The target is a Rad52/22 double-strand break repair protein from Cyanophyceae.

Target sequence: MQAIEKNNPRIGSFRRSILEILEDFAKPIPSRFIKQKPVFSRRNGQLVKTGEVDYVSWSTYIKLLEYYAPGYDWEIRVQYLGDRTVVEGRLTIRAQEGDFVREATGQEESEVDGYGDPCSNAEASALRRCCAKFGLGLHLWEK

Starting minibinder sequence: MKETYLFPKVPEVYIKRRRHEDGTLHVTVRVEDREIREILPAGDVSSAYDPERNILRITIDQPDR

A model of the two together, with the target as the first chain:
């Protein structure tokens, strides 16, 4: 039965070994994708910028997942809870050896929807945390 | 184009995305006992909630053909 080599390159062509995926995930994200976002503190009732932190956009994480781990699943459960939106995210890496799962949550206060969508922001946070649990972008959390 | 679905009084949404080997994005959205399944050659799905109206909006966005 091992001679089913009827030249079918689709079998396994999309999935990679988990070790290769995790090695690629562990690579530092190239600096051209690393952005700055402001950090604010309240001072006398006003928000004052007190610094910046490094981050990587949600779309860059998606591009990296599609490049390093084609065939992955991204599942979310969104809860709209009045004053905040909570996203429970489940990232499944579908490797040659089987499926590997990490889960994380993200949340966003409803007051930030003026420049964004609370669901999109909470989802991005959950995705970044799931990716970090697989080692992707983890070096950004160690600074 | 965009297809939009409106659901009143729905506080919870499930969305699954899987990129298949032919490059299409397979999307499943579940709201209560309703399910939407789409195969998108390009594009994505989004969820937004309008608390003033208590309405959930699910948008499935595809580029023009």
């Amino acid at each position: 039965m091992q001679a089913i080599e009827k030249n079918n390159p689709r079998i396994g062509s999309f999935r990679r070994s988990i070790l290769e995926i995790l090695e690629d995930f562990a690579k530092p994200i190239p600096s051209r994708f690393i952005k700055q976002k402001p950090v604010f503190s309240r001072r006398n009732g006003q928000l004052v910028k007190t610094g910046e932190v490094d981050y990587v956009s949600w779309s860059t994480y998606i591009k990296l997942l599609e490049y390093y781990a084609p065939g992955y699943d991204w599942e979310i459960r969104v809860q709209y809870l009045g004053d905040r939106t909570v996203v429970e995210g489940r990232l499944t890496i579908r490797a040659q050896e089987g499926d590997f799962v990490r889960e994380a949550t993200g949340q966003e206060e409803s007051e930030v929807d003026g420049y964004g969508d609370p669901c999109s922001n909470a989802e991005a946070s959950a995705l970044r945390r799931c990716c970090a649990k697989f080692g992707l972008g983890l070096h950004l959390w160690e600074k | 184009m965009k297809e939009t679905y409106l659901f009143p009084k729905v506080p919870e949404v499930y969305i699954k995305r899987r990129r298949h080997e032919d490059g299409t994005l397979h999307v499943t959205v579940r709201v209560e006992d309703r399910e939407i399944r789409e195969i998108l050659p390009a594009g994505d799905v989004s969820s937004a909630y309008d608390p003033e109206r208590n309405i959930l909006r699910i948008t499935i966005d595809q580029p023009d053909r």

All structures and binding outcomes here are computed predictions rather than measurements.

## Design 1: positions 18 and 21

Changing binder arginine 18 to valine and glutamate 21 to arginine gives a predicted loss in binding relative to the starting design. Arg18 forms a salt bridge with target Asp73 and rests against target Arg94, despite their shared charge; the short, neutral valine only grazes Tyr72 and Asp73. Glu21 lies against target Phe14, whereas its replacement just brushes Ser13. Either change could be responsible, and the starting design remains the current lead.

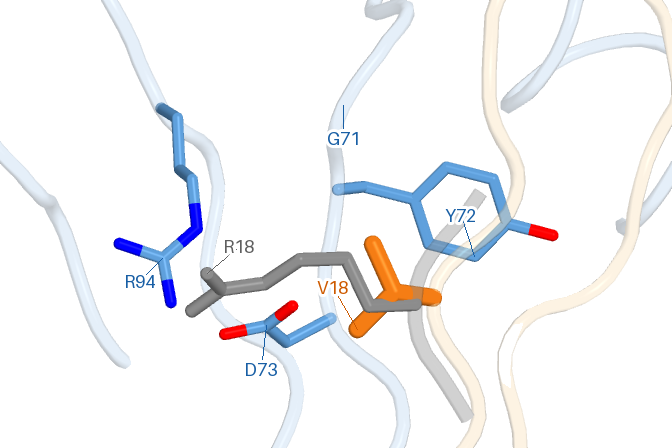
Arginine 18 to valine near target Tyr72, Asp73 and Arg94, with the old side chain gray, the new one orange and target residues blue. The close-ups each come from a single predicted structure, whose polar contacts are dashed; the discussion ignores those that don't recur across predictions.

## Design 2: position 11

For proline 11 to alanine, the predicted outcome against the current lead is a gain. This loop residue makes a backbone hydrogen bond with target Tyr80 both before and after, so the contacts offer no explanation. Removing the proline ring may let the chain settle more easily into the binder strand that follows. Ala11 is carried forward.

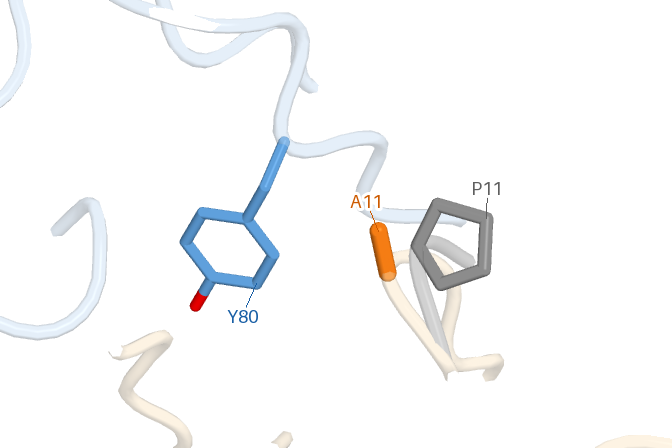
Proline 11 to alanine beside target Tyr80.

## Design 3: positions 18 and 48

Arginine 18 to lysine, with alanine 48 to valine, leaves the modelled hold on the target far looser than the current lead's. Lysine still touches target Asp73 but loses the salt bridge, while remaining near the positive Arg94. Binder residue 48 skims target Tyr80 as either alanine or valine. Charge alone may not replace arginine's reach and broad guanidinium group, though the valine could share the blame. Neither change is kept.

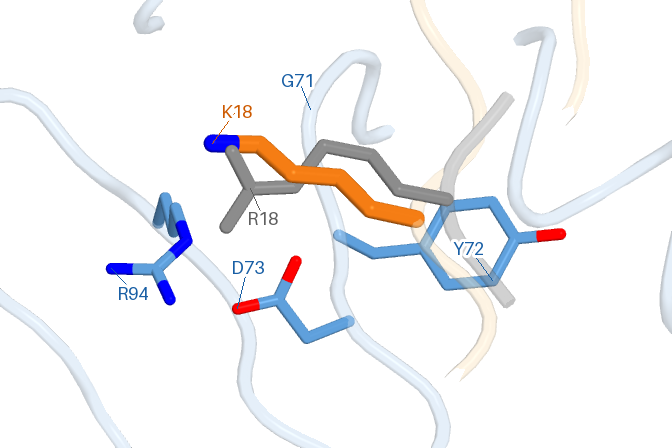
Arginine 18 to lysine near target Asp73 and Arg94.

## Design 4: positions 4 and 19

With threonine 4 to isoleucine and arginine 19 to phenylalanine, predicted binding improves on the current lead. Binder residue 4 has no lasting target contact in either form. At position 19, a salt bridge to target Glu66 gives way to packing and backbone hydrogen bonding with target Tyr72, extending the pairing between binder and target strands. Elsewhere, binder Ala11 settles against Tyr80 and binder Lys16 loses its salt bridge to Asp73. The aromatic ring is the likelier contributor, but it is not tested alone. Both changes are carried forward.

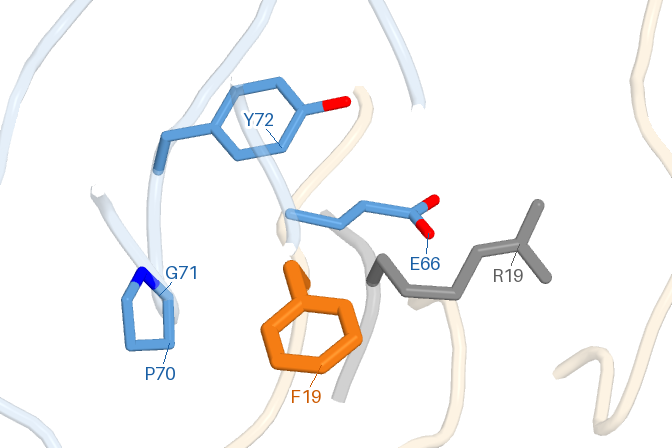
Arginine 19 to phenylalanine near target Glu66, Gly71 and Tyr72.

## Design 5: position 56

The computed result for leucine 56 to phenylalanine is a large loss against the current lead. Both side chains, on a binder strand, lean on target Tyr80. Binder Glu12 loses a hydrogen bond to target Gln79 and moves against Arg77, while Lys16 regains its salt bridge. These shifts hardly explain so large a drop; perhaps the rigid ring fits poorly where leucine sits comfortably. Leu56 stays.

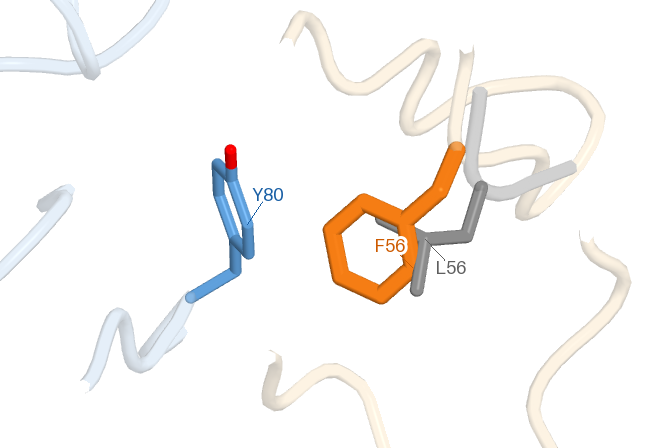
Leucine 56 to phenylalanine beside target Tyr80.

## Design 6: position 13

Valine 13 to serine leaves the predicted grip far weaker than the current lead's. Val13, in the binder's pairing strand, hydrogen bonds through its backbone to target Val78 and nestles against that residue. With serine, no reliable bound arrangement emerges, so there are no new contacts to read. A small polar residue plausibly gives up both hydrophobic contact and valine's preference for strands. Val13 stays.

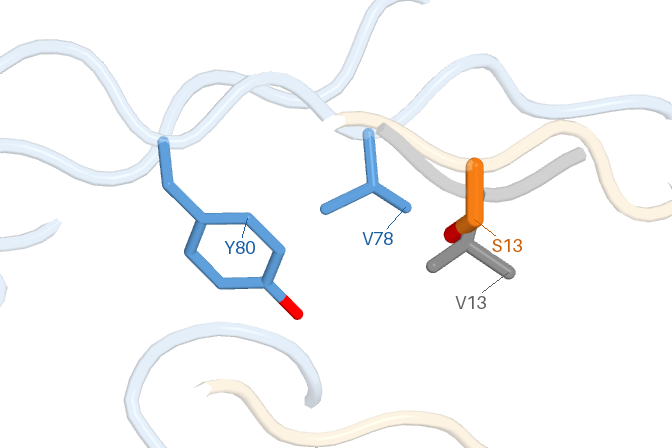
Valine 13 to serine near target Val78 and Tyr80.

## Design 7: position 14

For tyrosine 14 to phenylalanine, predicted binding is about level with the current lead. Removing the hydroxyl costs a hydrogen bond to target Glu75, and the ring now lies against target Arg77. Binder Glu12 shifts from Gln79 toward Arg77, and Phe19 picks up target Ile62. The hydroxyl seems dispensable, perhaps because new packing compensates, but Tyr14 is retained.

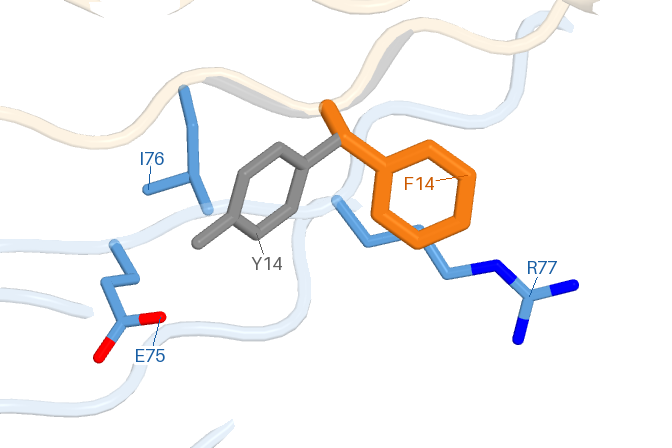
Tyrosine 14 to phenylalanine near target Glu75 and Arg77.

## Design 8: position 15

The predicted outcome for isoleucine 15 to glutamate is a loss compared with the current lead. Glutamate preserves the backbone hydrogen bond and packing with target Ile76, but puts a negative charge near target Glu123. Repulsion, together with the cost of placing a carboxylate against a hydrophobic residue, probably outweighs the salt bridge that binder Lys16 recovers with Asp73. Ile15 stays.

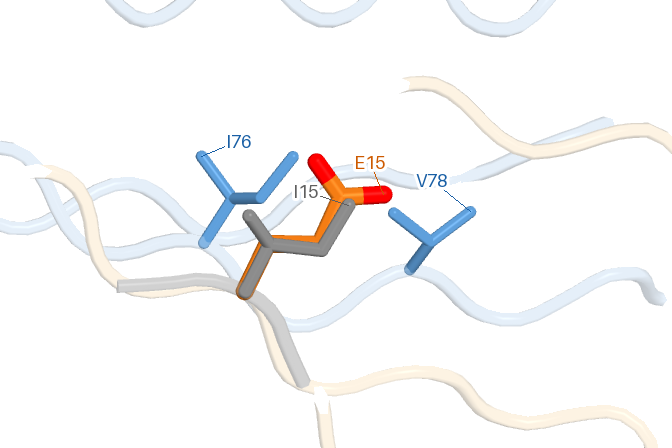
Isoleucine 15 to glutamate near target Ile76 and Val78.

## Design 9: positions 3 and 9

Glutamate 3 to arginine, with lysine 9 to glycine, tightens the modelled hold relative to the current lead. Neither binder position, one in the first strand and one in a loop, keeps a steady target contact before or after. Elsewhere, Lys16 regains its salt bridge with target Asp73 and Phe19 reaches target Ile62, while Ala11 loses its packing on Tyr80. The effect is presumably indirect and cannot be assigned to either change. Both are carried forward.

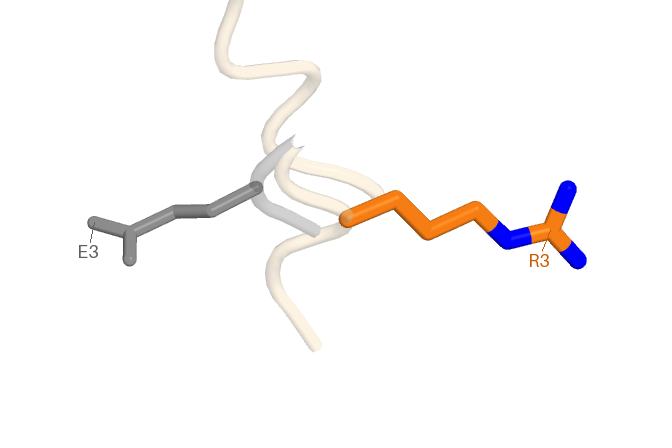
Glutamate 3 to arginine, with no target residue close enough to draw.

## Design 10: positions 19 and 52

With phenylalanine 19 to leucine and glutamate 52 to aspartate, predicted binding falls far below the current lead. Phe19 fits against target Ile62, Glu66 and Tyr72, and its backbone hydrogen bonds to Gly71 and Tyr72. Leucine keeps only the Glu66 contact, and neighbouring binder Arg18 loses its packing on Asp73. Since loop residue 52 makes no lasting target contact either way, losing the ring is the more plausible cause, though unproven. Both changes are dropped.

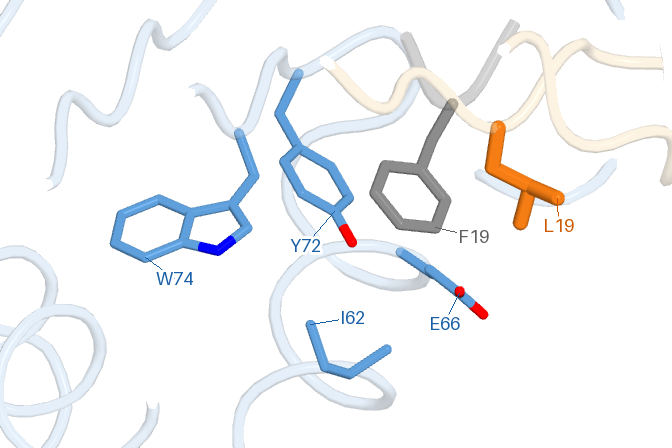
Phenylalanine 19 to leucine near target Ile62, Glu66 and Tyr72.

## Design 11: positions 18 and 49

The computed outcome for arginine 18 to isoleucine, with tyrosine 49 to phenylalanine, is a large loss against the current lead. Isoleucine gives up the salt bridge to target Asp73 and makes only glancing contact there, while binder Lys16 now sits near the like charge of target Arg94. Either ring at position 49 rests on target Tyr80, so suspicion falls mainly on position 18. Neither change is kept.

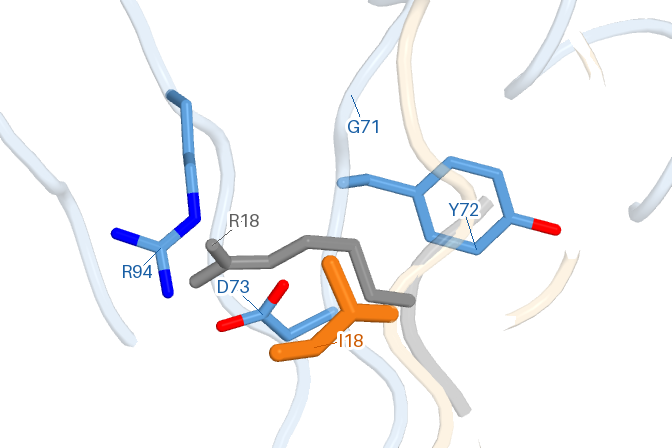
Arginine 18 to isoleucine near target Tyr72, Asp73 and Arg94.

## Design 12: position 19

Phenylalanine 19 to tryptophan leaves the predicted hold looser than the current lead's. Tryptophan preserves the backbone bonds to target Gly71 and Tyr72 and adds a hydrogen bond to Glu66, but no longer packs against Ile62. Taken with the leucine design, this suggests that an aromatic ring supports the strand pairing and that phenylalanine's size suits the site better. Phe19 stays.

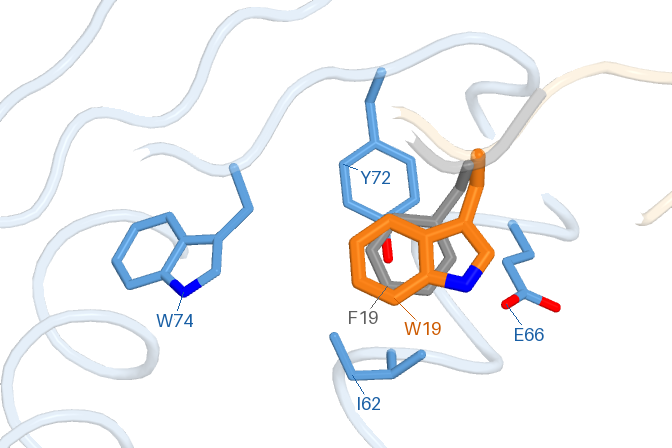
Phenylalanine 19 to tryptophan near target Ile62, Glu66 and Tyr72.

## Design 13: position 48

For alanine 48 to tryptophan, the prediction is weaker binding than the current lead. In the lead, the backbone of binder Ala48 hydrogen bonds to target Tyr80; tryptophan loses that bond and scarcely meets the tyrosine. Its bulk may prevent a close approach, which would also fit the earlier design containing valine here. Ala48 stays.

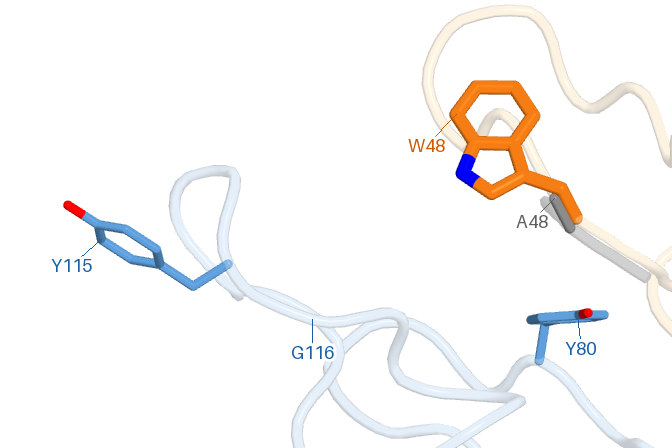
Alanine 48 to tryptophan near target Tyr80, Tyr115 and Gly116.

## Design 14: position 49

On its own, tyrosine 49 to phenylalanine is predicted to be a wash against the current lead. Both rings lie against target Tyr80, so the binder's hydroxyl appears to add little. This also points to isoleucine 18 as the source of the loss in design 11. Tyr49 is retained.

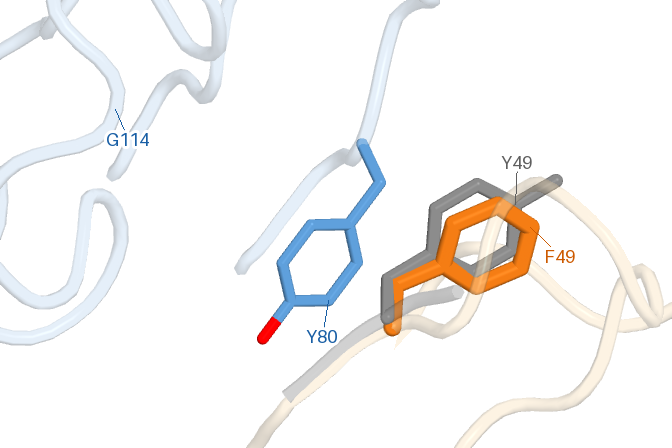
Tyrosine 49 to phenylalanine near target Tyr80 and Gly114.

## Design 15: positions 12 and 15

Glutamate 12 to asparagine, with isoleucine 15 to phenylalanine, leaves the modelled grip far looser than the current lead's. Asparagine still touches target Gln79 but loses the salt bridge and packing with Arg77. Phenylalanine keeps the backbone bond and packing with target Ile76 and also reaches Val78. The missing charge pair, an oversized ring or both could account for the drop. Neither change is kept.

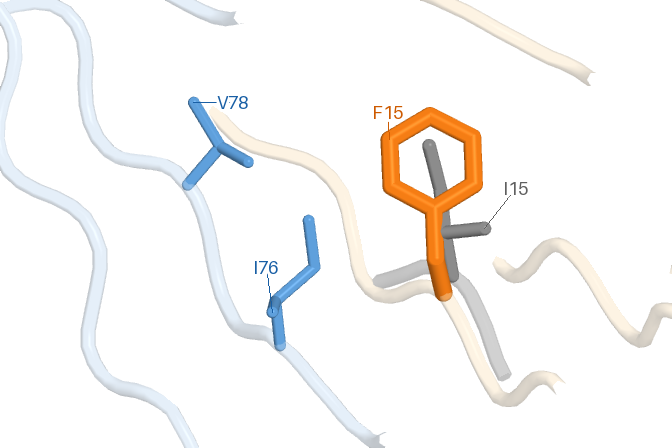
Isoleucine 15 to phenylalanine near target Ile76 and Val78.

## Design 16: positions 15 and 21

With isoleucine 15 to leucine and glutamate 21 to isoleucine, predicted binding is far below the current lead. In the lead, binder Ile15 pairs with target Ile76 and binder Glu21 lies against target Phe14; the variant yields no dependable bound structure. Isoleucine's branching near the backbone may help hold the strand in shape, but the two changes cannot be separated. Both are dropped.

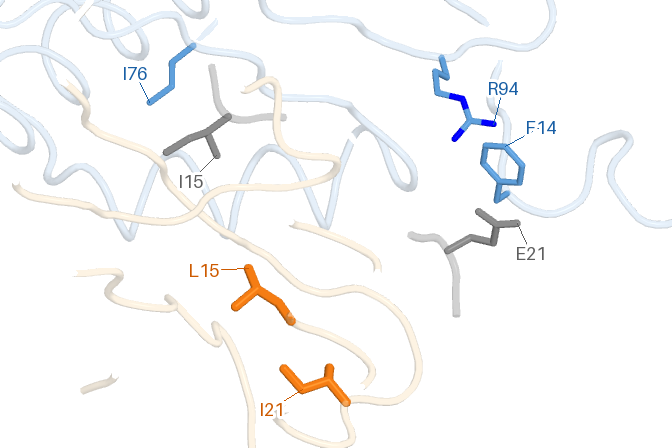
Isoleucine 15 to leucine and glutamate 21 to isoleucine, laid onto the earlier design's pose near target Phe14, Ile76 and Arg94.

## What the target wants

The best overall is design 9, which has a confidently modelled interface and is predicted to bind far better than the start. It carries glutamate 3 to arginine, threonine 4 to isoleucine, lysine 9 to glycine, proline 11 to alanine and arginine 19 to phenylalanine.

Final sequence: MKRIYLFPGVAEVYIKRRFHEDGTLHVTVRVEDREIREILPAGDVSSAYDPERNILRITIDQPDR

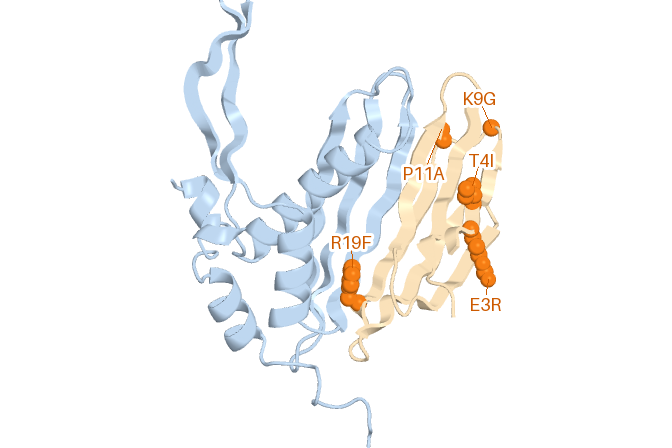
The final complex, with the target pale blue, the binder pale orange and side chains that differ from the start as orange spheres.

The predictions favor a binder whose residues 11 to 19 pair, backbone to backbone, with the target strand running from Gly71 to Tyr80. Along it, they prefer alanine over proline at 11, branched hydrophobic Val13 and Ile15 against target Val78 and Ile76, and Phe19 against target Ile62, Glu66 and Tyr72. Binder Glu12, Lys16 and Arg17 complement target Arg77, Asp73 and Glu123, respectively, although their separate contributions are untested. Arg18 also pairs with Asp73, and every design replacing it fares worse.

Around target Tyr80, the predictions favor a small residue at binder position 48 and leucine at 56, with Ser47 supplying hydrogen bonding. Tyrosine and phenylalanine serve about equally at 14 and 49. They disfavor serine at 13, negative charge at 15, tryptophan at 19 or 48 and phenylalanine at 56. With less certainty, since these changes come in pairs, they also argue against leucine at 19, other hydrophobic residues at 15, and replacing Glu12 or Glu21.